Biochemist: A phenylalanine stands out among the lysines and arginines of one helix in our target, the lamiid 40S ribosomal protein S13-2, possibly just one domain of it. The binder is an 86-residue miniprotein.

Target: MCVKSVTGSKILRILKAHGLAPEIPEDLYHLIKKAVAIRKHLERNRKDKDSKFRLILVESRIHRLARYYKKTKKLPPVWKYESTTASTLVA

Starting binder: SNLSREEFVDALEYLVDKYREGRLSPRSLREFVRMVMRRAKSPREREEIRREMLRNVFRAMSPKERRENKKFLEDMFEEVIEEVNQ

Co-folded model of the target and the binder:
């Protein structure tokens, strides 16, 4: 859920709790989980340039895979990955 | 694991798109290119990477986008390569 505010993250969480959120394909889910883990590591290790580089590469894969799933209609066309709210998409 | 040139090209295309959308600063884009060039082992490899990355990025752009971004991207790559080659 890519809503323009903090309420967007809350809305997605609420929809997931009621079983209404669209299911994210498993490979995309795992990539997002990886990106969230790297971002959490970077919050505690802000000078780790190798992890910054790796995060960019993972996010690039997320973007490419999401585009593919939108084209094949497995994701809504308005779906967007947001690095600041990605943790709400994964458990 | 080992990163390939294809992965670098894909990531650059992604970051250039964000830059064009106003969601990435020119400084952040330059830093990514710097990180790629530092992983190359020789000035020759850096030139090969530059050629491949620019070719693929420009191929994905419209003629108008290429005109608007060509100087910036070419200058950025040249500056970074000169910096890293030292």
């Amino acid at each position: 859920m890519c809503v323009k505010s903090v309420t967007g993250s809350k809305i997605l969480r609420i929809l997931k709790a009621h079983g209404l959120a669209p299911e994210i394909p498993e490979d995309l889910y795992h990539l997002i989980k990886k990106a969230v883990a790297i971002r959490k590591h970077l919050e505690r290790n802000r000078k780790d340039k190798d992890s910054k580089f790796r995060l960019i590469l993972v996010e690039s894969r997320i973007h490419r895979l999401a585009r593919y799933y939108k084209k094949t209609k497995k994701l809504p066309p308005v779906w967007k990955y947001e690095s600041t709210t990605a943790s709400t998409l994964v458990a | 694991s080992n990163l390939s040139r294809e992965e670098f090209v894909d990531a650059l295309e992604y970051l250039v798109d964000k830059y064009r959308e106003g969601r990435l600063s020119p400084r952040s884009l330059r830093e990514f290119v710097r990180m790629v060039m530092r992983r190359a082992k020789s000035p020759r490899e850096r030139e090969e990477i530059r050629r491949e990355m620019l070719r693929n990025v420009f191929r994905a752009m419209s003629p108008k986008e290429r005109r608007e971004n060509k100087k910036f991207l070419e200058d950025m790559f040249e500056e970074v390569i000169e910096e890293v080659n030292q």

Structural biologist: That phenylalanine is the target's F53. The binder residues we discuss are all numbered below 40, and the target's from 49 upward. Every structure and outcome here is a computed prediction, with no laboratory measurement behind it. Each design is compared with the parent sequence, meaning the best so far.

Biochemist: E13Y replaces a glutamate in the binder's first helix that grazes the target's R64. Is the binder predicted to become less sticky?

Structural biologist: No, about equally sticky, so the parent sequence stays. Y13 finds no lasting contact, which suggests a peripheral position.

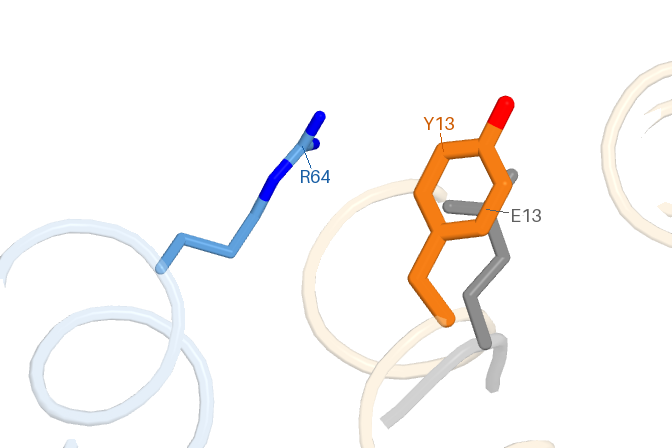
E13Y near the target's R64, with the old side chain gray, the new one orange and target residues blue. In every panel, a dashed line is a polar contact in that particular model; some don't hold up in repeat predictions, and the text doesn't count them.

Biochemist: Next door, Y14 lies against the target's E59, S60 and H63. Does Y14I lose or gain predicted affinity?

Structural biologist: It loses affinity, and the binder cannot be placed reliably. A short, branched isoleucine probably cannot cover the surface that a flat ring does.

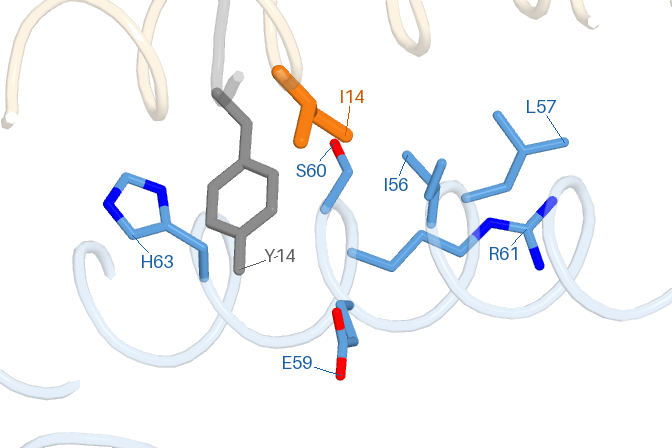
Y14I laid onto the parent's pose, near the target's E59, S60 and H63.

Biochemist: S28, in the second helix, has no stable contact with the target. Does S28G weaken or strengthen modelled binding?

Structural biologist: It strengthens it, giving a new parent sequence. G28 makes no contact either, but the binder's M35 now meets the target's K52, while F8 and F32 leave F53. The helices may settle differently, though the contacts don't establish why that helps.

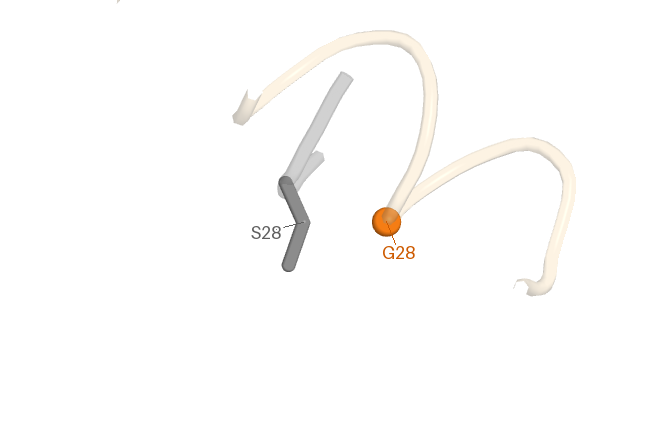
S28G, with no target residue close enough to be drawn.

Biochemist: L3, in the binder's opening loop, rests on the target's F53 and L57. Is L3Y a predicted gain, a loss or neutral?

Structural biologist: Neutral, and we keep leucine. Tyrosine covers the same pair. The binder's F8 and F32 regain F53, while the E7–R61 salt bridge and the M35–K52 contact go, so the changes may cancel.

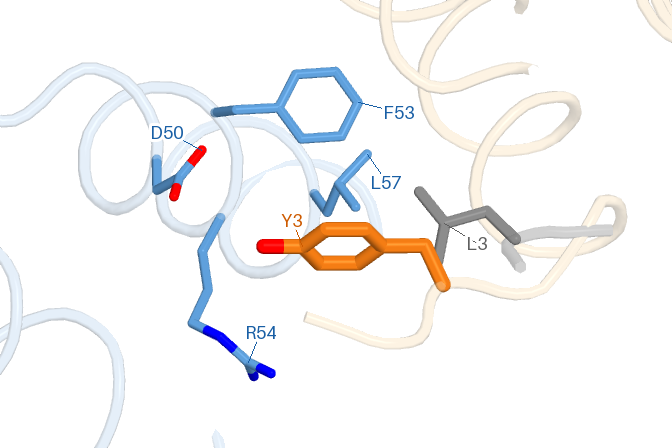
L3Y beside the target's F53 and L57.

Biochemist: E7, in the first helix, forms that salt bridge with the target's R61, and V36, in the second, touches F53 and I56. Does E7F/V36M strengthen or weaken the modelled complex?

Structural biologist: It weakens it greatly, leaving no trustworthy pose. Losing a charge pair or crowding the hydrophobic patch could be responsible, but we cannot separate the two replacements.

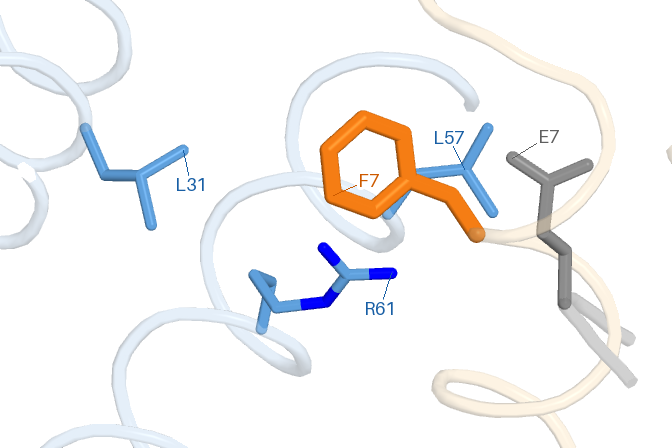
E7F, from E7F/V36M, near the target's L57 and R61.

Biochemist: E7A alone also changes the partner of R61. Which direction does predicted binding move?

Structural biologist: Downward. Alanine only brushes the target's L57, and the binder's R23 also loses a salt bridge to E82. Leaving R61 without its acidic partner is a likely cost.

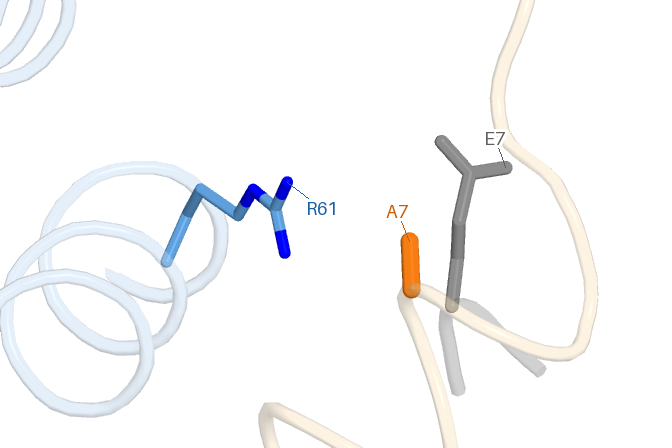
E7A opposite the target's R61.

Biochemist: D10, in the first helix, lies against the target's R64 and forms a salt bridge with it. With D10N, is the modelled binder less sticky?

Structural biologist: Yes, less sticky. Asparagine still touches R64, through a neutral hydrogen bond, while the L3–L57 and M35–K52 contacts disappear. It may keep aspartate's bulk without the attraction that compensates for it.

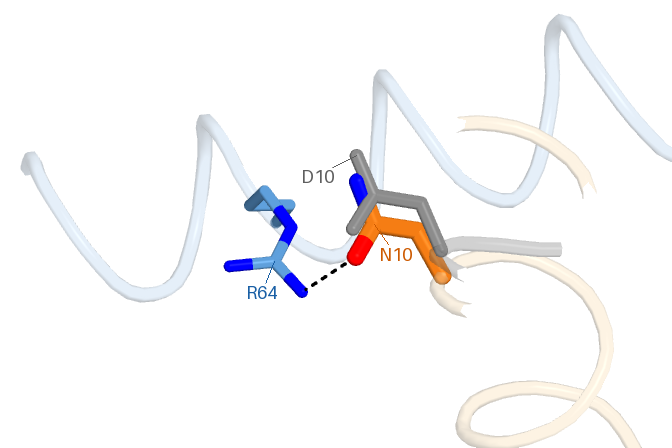
D10N beside the target's R64.

Biochemist: The binder's loop residue R23 pairs with the target's E82 but also sits near the like-charged K80. Does R23Q lose or gain computed affinity?

Structural biologist: It loses affinity. Glutamine holds on to nothing there, so the attraction to E82 apparently outweighs the repulsion from K80.

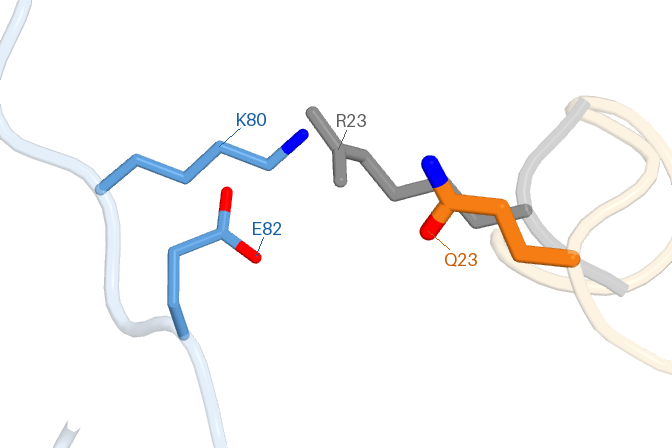
R23Q near the target's K80 and E82.

Biochemist: Back to D10 and its salt bridge with R64. Does D10G weaken or strengthen predicted binding?

Structural biologist: It strengthens it, and G10 joins G28 in the parent sequence. Glycine just skims the target's S60, so the salt bridge is dispensable. Perhaps having no side chain lets the helix sit more comfortably, which asparagine would not allow, but no new packing confirms that.

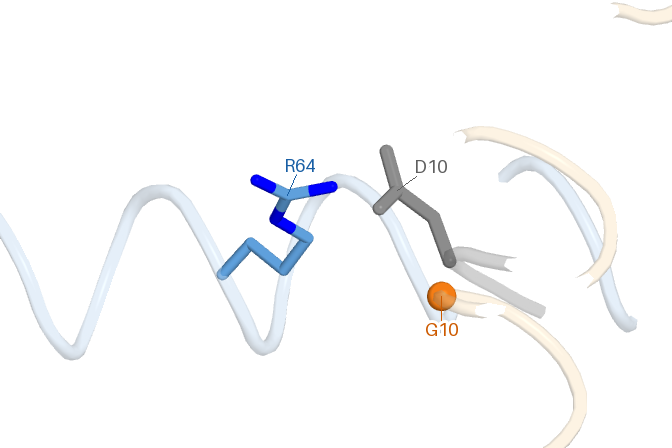
D10G near the target's R64.

Biochemist: Neighboring A11 lightly contacts the target's I56, L57 and S60. Would you label A11M a predicted gain, a loss or neutral?

Structural biologist: A large loss, with no dependable placement of the binder. With its present neighbors, position 11 probably lacks room for methionine.

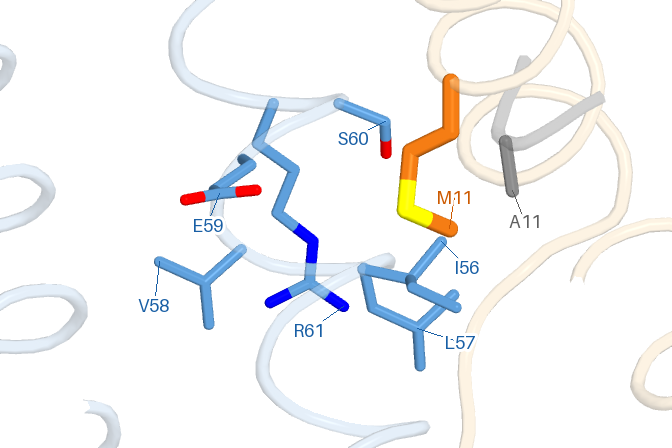
A11M laid onto the parent's pose, near the target's I56, L57 and S60.

Biochemist: M35, in the second helix, lies across the target's K52 and F53. Does M35F strengthen or weaken the predicted complex?

Structural biologist: It weakens it sharply. The ring reaches F53 but not K52, and the binder's V36 loses both F53 and I56. A rigid ring may prop the helix away where flexible methionine fits.

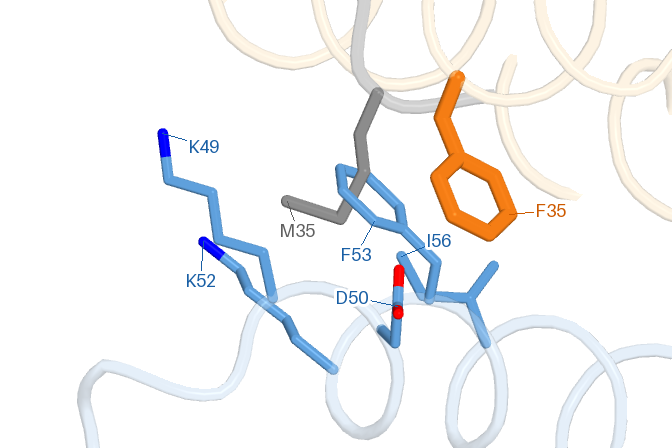
M35F near the target's K52, F53 and I56.

Biochemist: L3F changes the leucine resting on the target's F53 and L57. Which way does modelled binding go?

Structural biologist: Downward. Phenylalanine keeps both contacts, and the binder's F8 even regains F53. The contacts don't explain this, particularly as tyrosine is tolerated here.

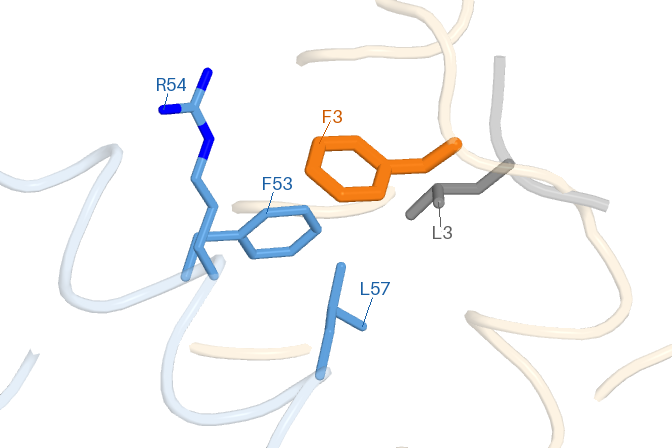
L3F beside the target's F53 and L57.

Biochemist: Y14 now donates a hydrogen bond to the target's E59, besides lying against E59, S60 and H63. Is the binder predicted to be less sticky with Y14G?

Structural biologist: Yes, far less, and its position becomes uncertain. Glycine gives up the whole side chain. Together with the isoleucine result, this suggests that the ring anchors this part of the helix.

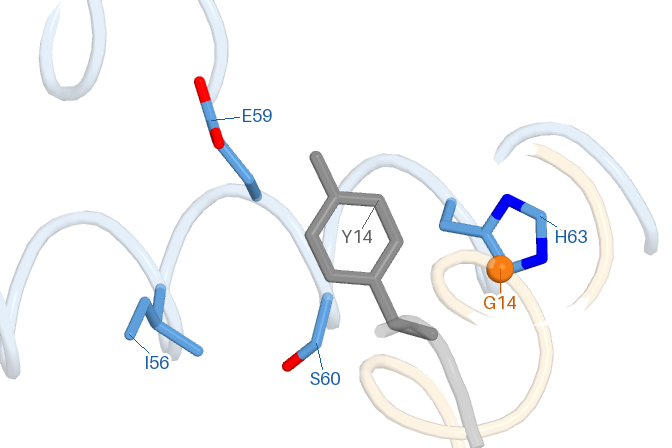
Y14G laid onto the parent's pose, near the target's E59, S60 and H63.

Biochemist: A11 grazes the target's I56, L57 and S60, while V36 touches F53 and I56. Does A11T/V36Y lose or gain predicted affinity?

Structural biologist: It loses a great deal. T11 meets S60, and Y36 keeps valine's partners while hydrogen bonding to the backbone of F53 and L57. However, the binder's D17 loses its hydrogen bond to H63. Added bulk may tilt the binder, though neither replacement can be singled out.

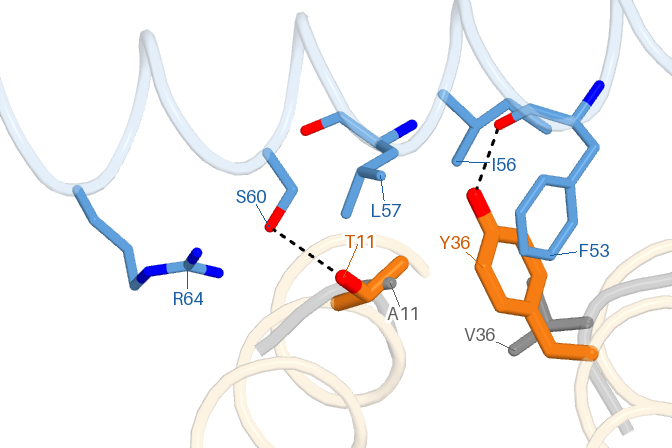
A11T/V36Y near the target's F53, I56, L57 and S60.

Biochemist: M35E puts an acid where methionine contacts the target's K52 and F53. Does that weaken or strengthen computed binding?

Structural biologist: It weakens it. Glutamate leaves both for K49, without forming a salt bridge, and the Y14–E59, D17–H63 and R23–E82 links break. Despite the nearby lysines, this spot seems to prefer a flexible, nonpolar chain.

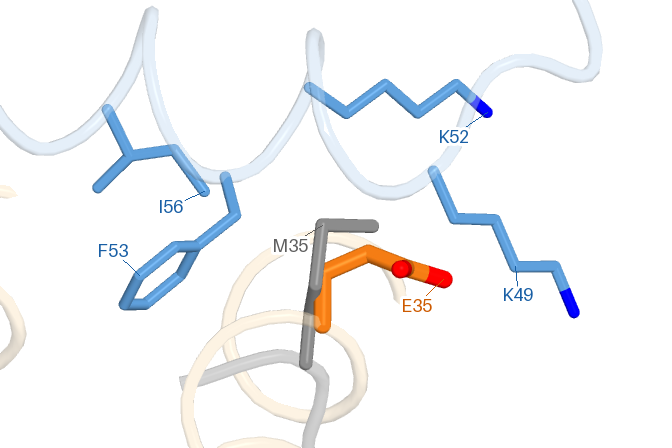
M35E near the target's K49, K52 and F53.

Biochemist: E7Q swaps the glutamate paired with the target's R61 for its amide. Is the prediction gain, loss or neutral?

Structural biologist: A large loss, and no convincing pose emerges. Glutamine has nearly the same shape, so, as with alanine, the missing negative charge is the likely cause.

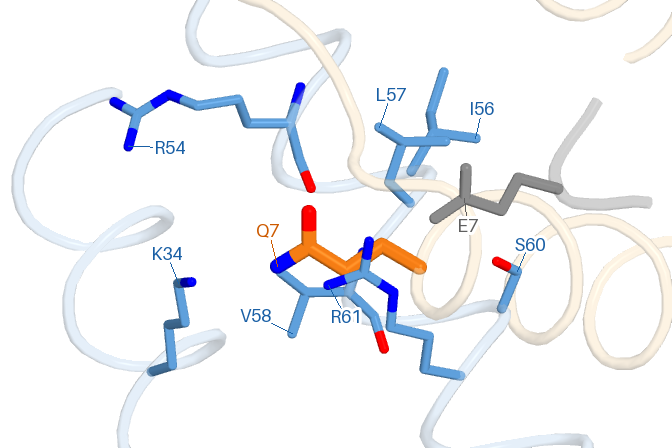
E7Q laid onto the parent's pose, near the target's L57 and R61.

Biochemist: A11 makes its light contacts with the target's I56, L57 and S60, and F32, in the second helix, leans on I56. Does A11M/F32A strengthen or weaken the modelled complex?

Structural biologist: It strengthens it, and both replacements enter the parent sequence. M11 now nestles against F53, I56 and L57, while A32 only grazes I56. Since A11M alone fares so badly in the same background, removing the ring probably frees space for methionine. We have no prediction for F32A by itself.

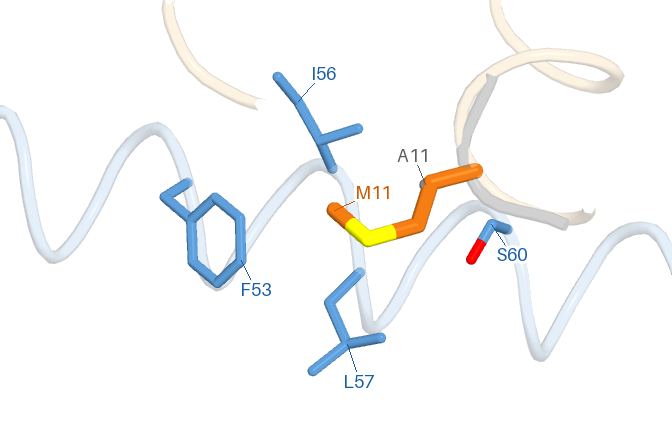
A11M, from A11M/F32A, with the target's F53, I56, L57 and S60.

Biochemist: Y14 lies along the target's E59, S60 and H63, hydrogen bonding to E59, and A32 grazes I56. Which direction does predicted binding move with Y14F/A32G?

Structural biologist: It stays about flat, so the parent sequence stands. F14 keeps the packing without the hydrogen bond, and G32 still skims I56. The ring seems to matter more than its hydroxyl, although the two replacements could offset each other.

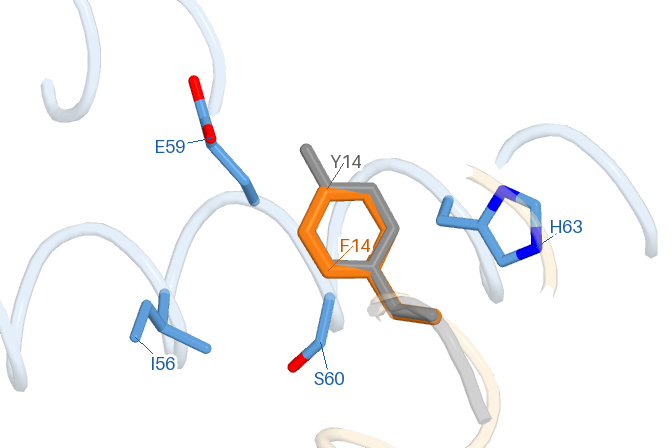
Y14F, from Y14F/A32G, near the target's E59, S60 and H63.

Biochemist: Which design is best overall?

Structural biologist: The one carrying D10G/A11M/S28G/F32A. It is predicted to bind far better than the starting binder, with a confidently modelled interface.

Its sequence: SNLSREEFVGMLEYLVDKYREGRLSPRGLREAVRMVMRRAKSPREREEIRREMLRNVFRAMSPKERRENKKFLEDMFEEVIEEVNQ

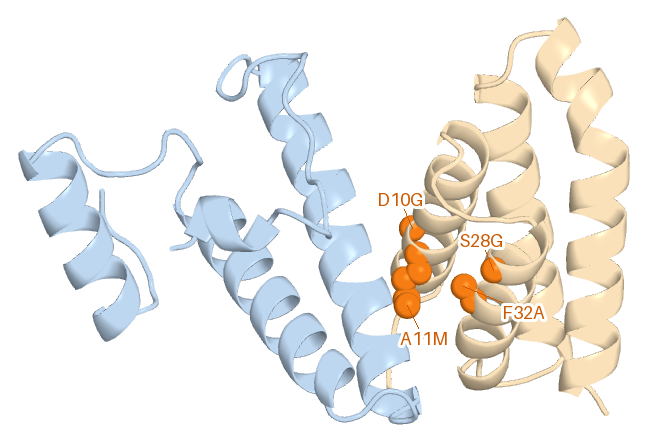
The whole final complex, with the target pale blue, the binder pale orange and side chains that differ from the start as orange spheres.

Biochemist: So what does this target want from a binder?

Structural biologist: The predictions favor closely fitted, nonpolar side chains over the target's F53, I56 and L57, supplied by the binder's L3, M11, L15, M35 and V36. Methionine at 11 is favored when position 32 is small, and flexible methionine at 35 beats both a ring and an acid. Position 14 wants an aromatic ring along the target's E59, S60 and H63.

Around that patch, they favor glutamate at 7 for the target's R61 and arginine at 23 for E82. The best design also links its D17 to the target's H63 and its R39 to D50, though neither position is varied here. Glycine is preferred at 10 and 28, for reasons the contacts leave open.

The predictions argue against neutralizing 7 or 23, removing the ring at 14, putting phenylalanine at 3 or 35, and enlarging 11 without making room. Both designs that enlarge 36 fare badly too, although each carries a second replacement.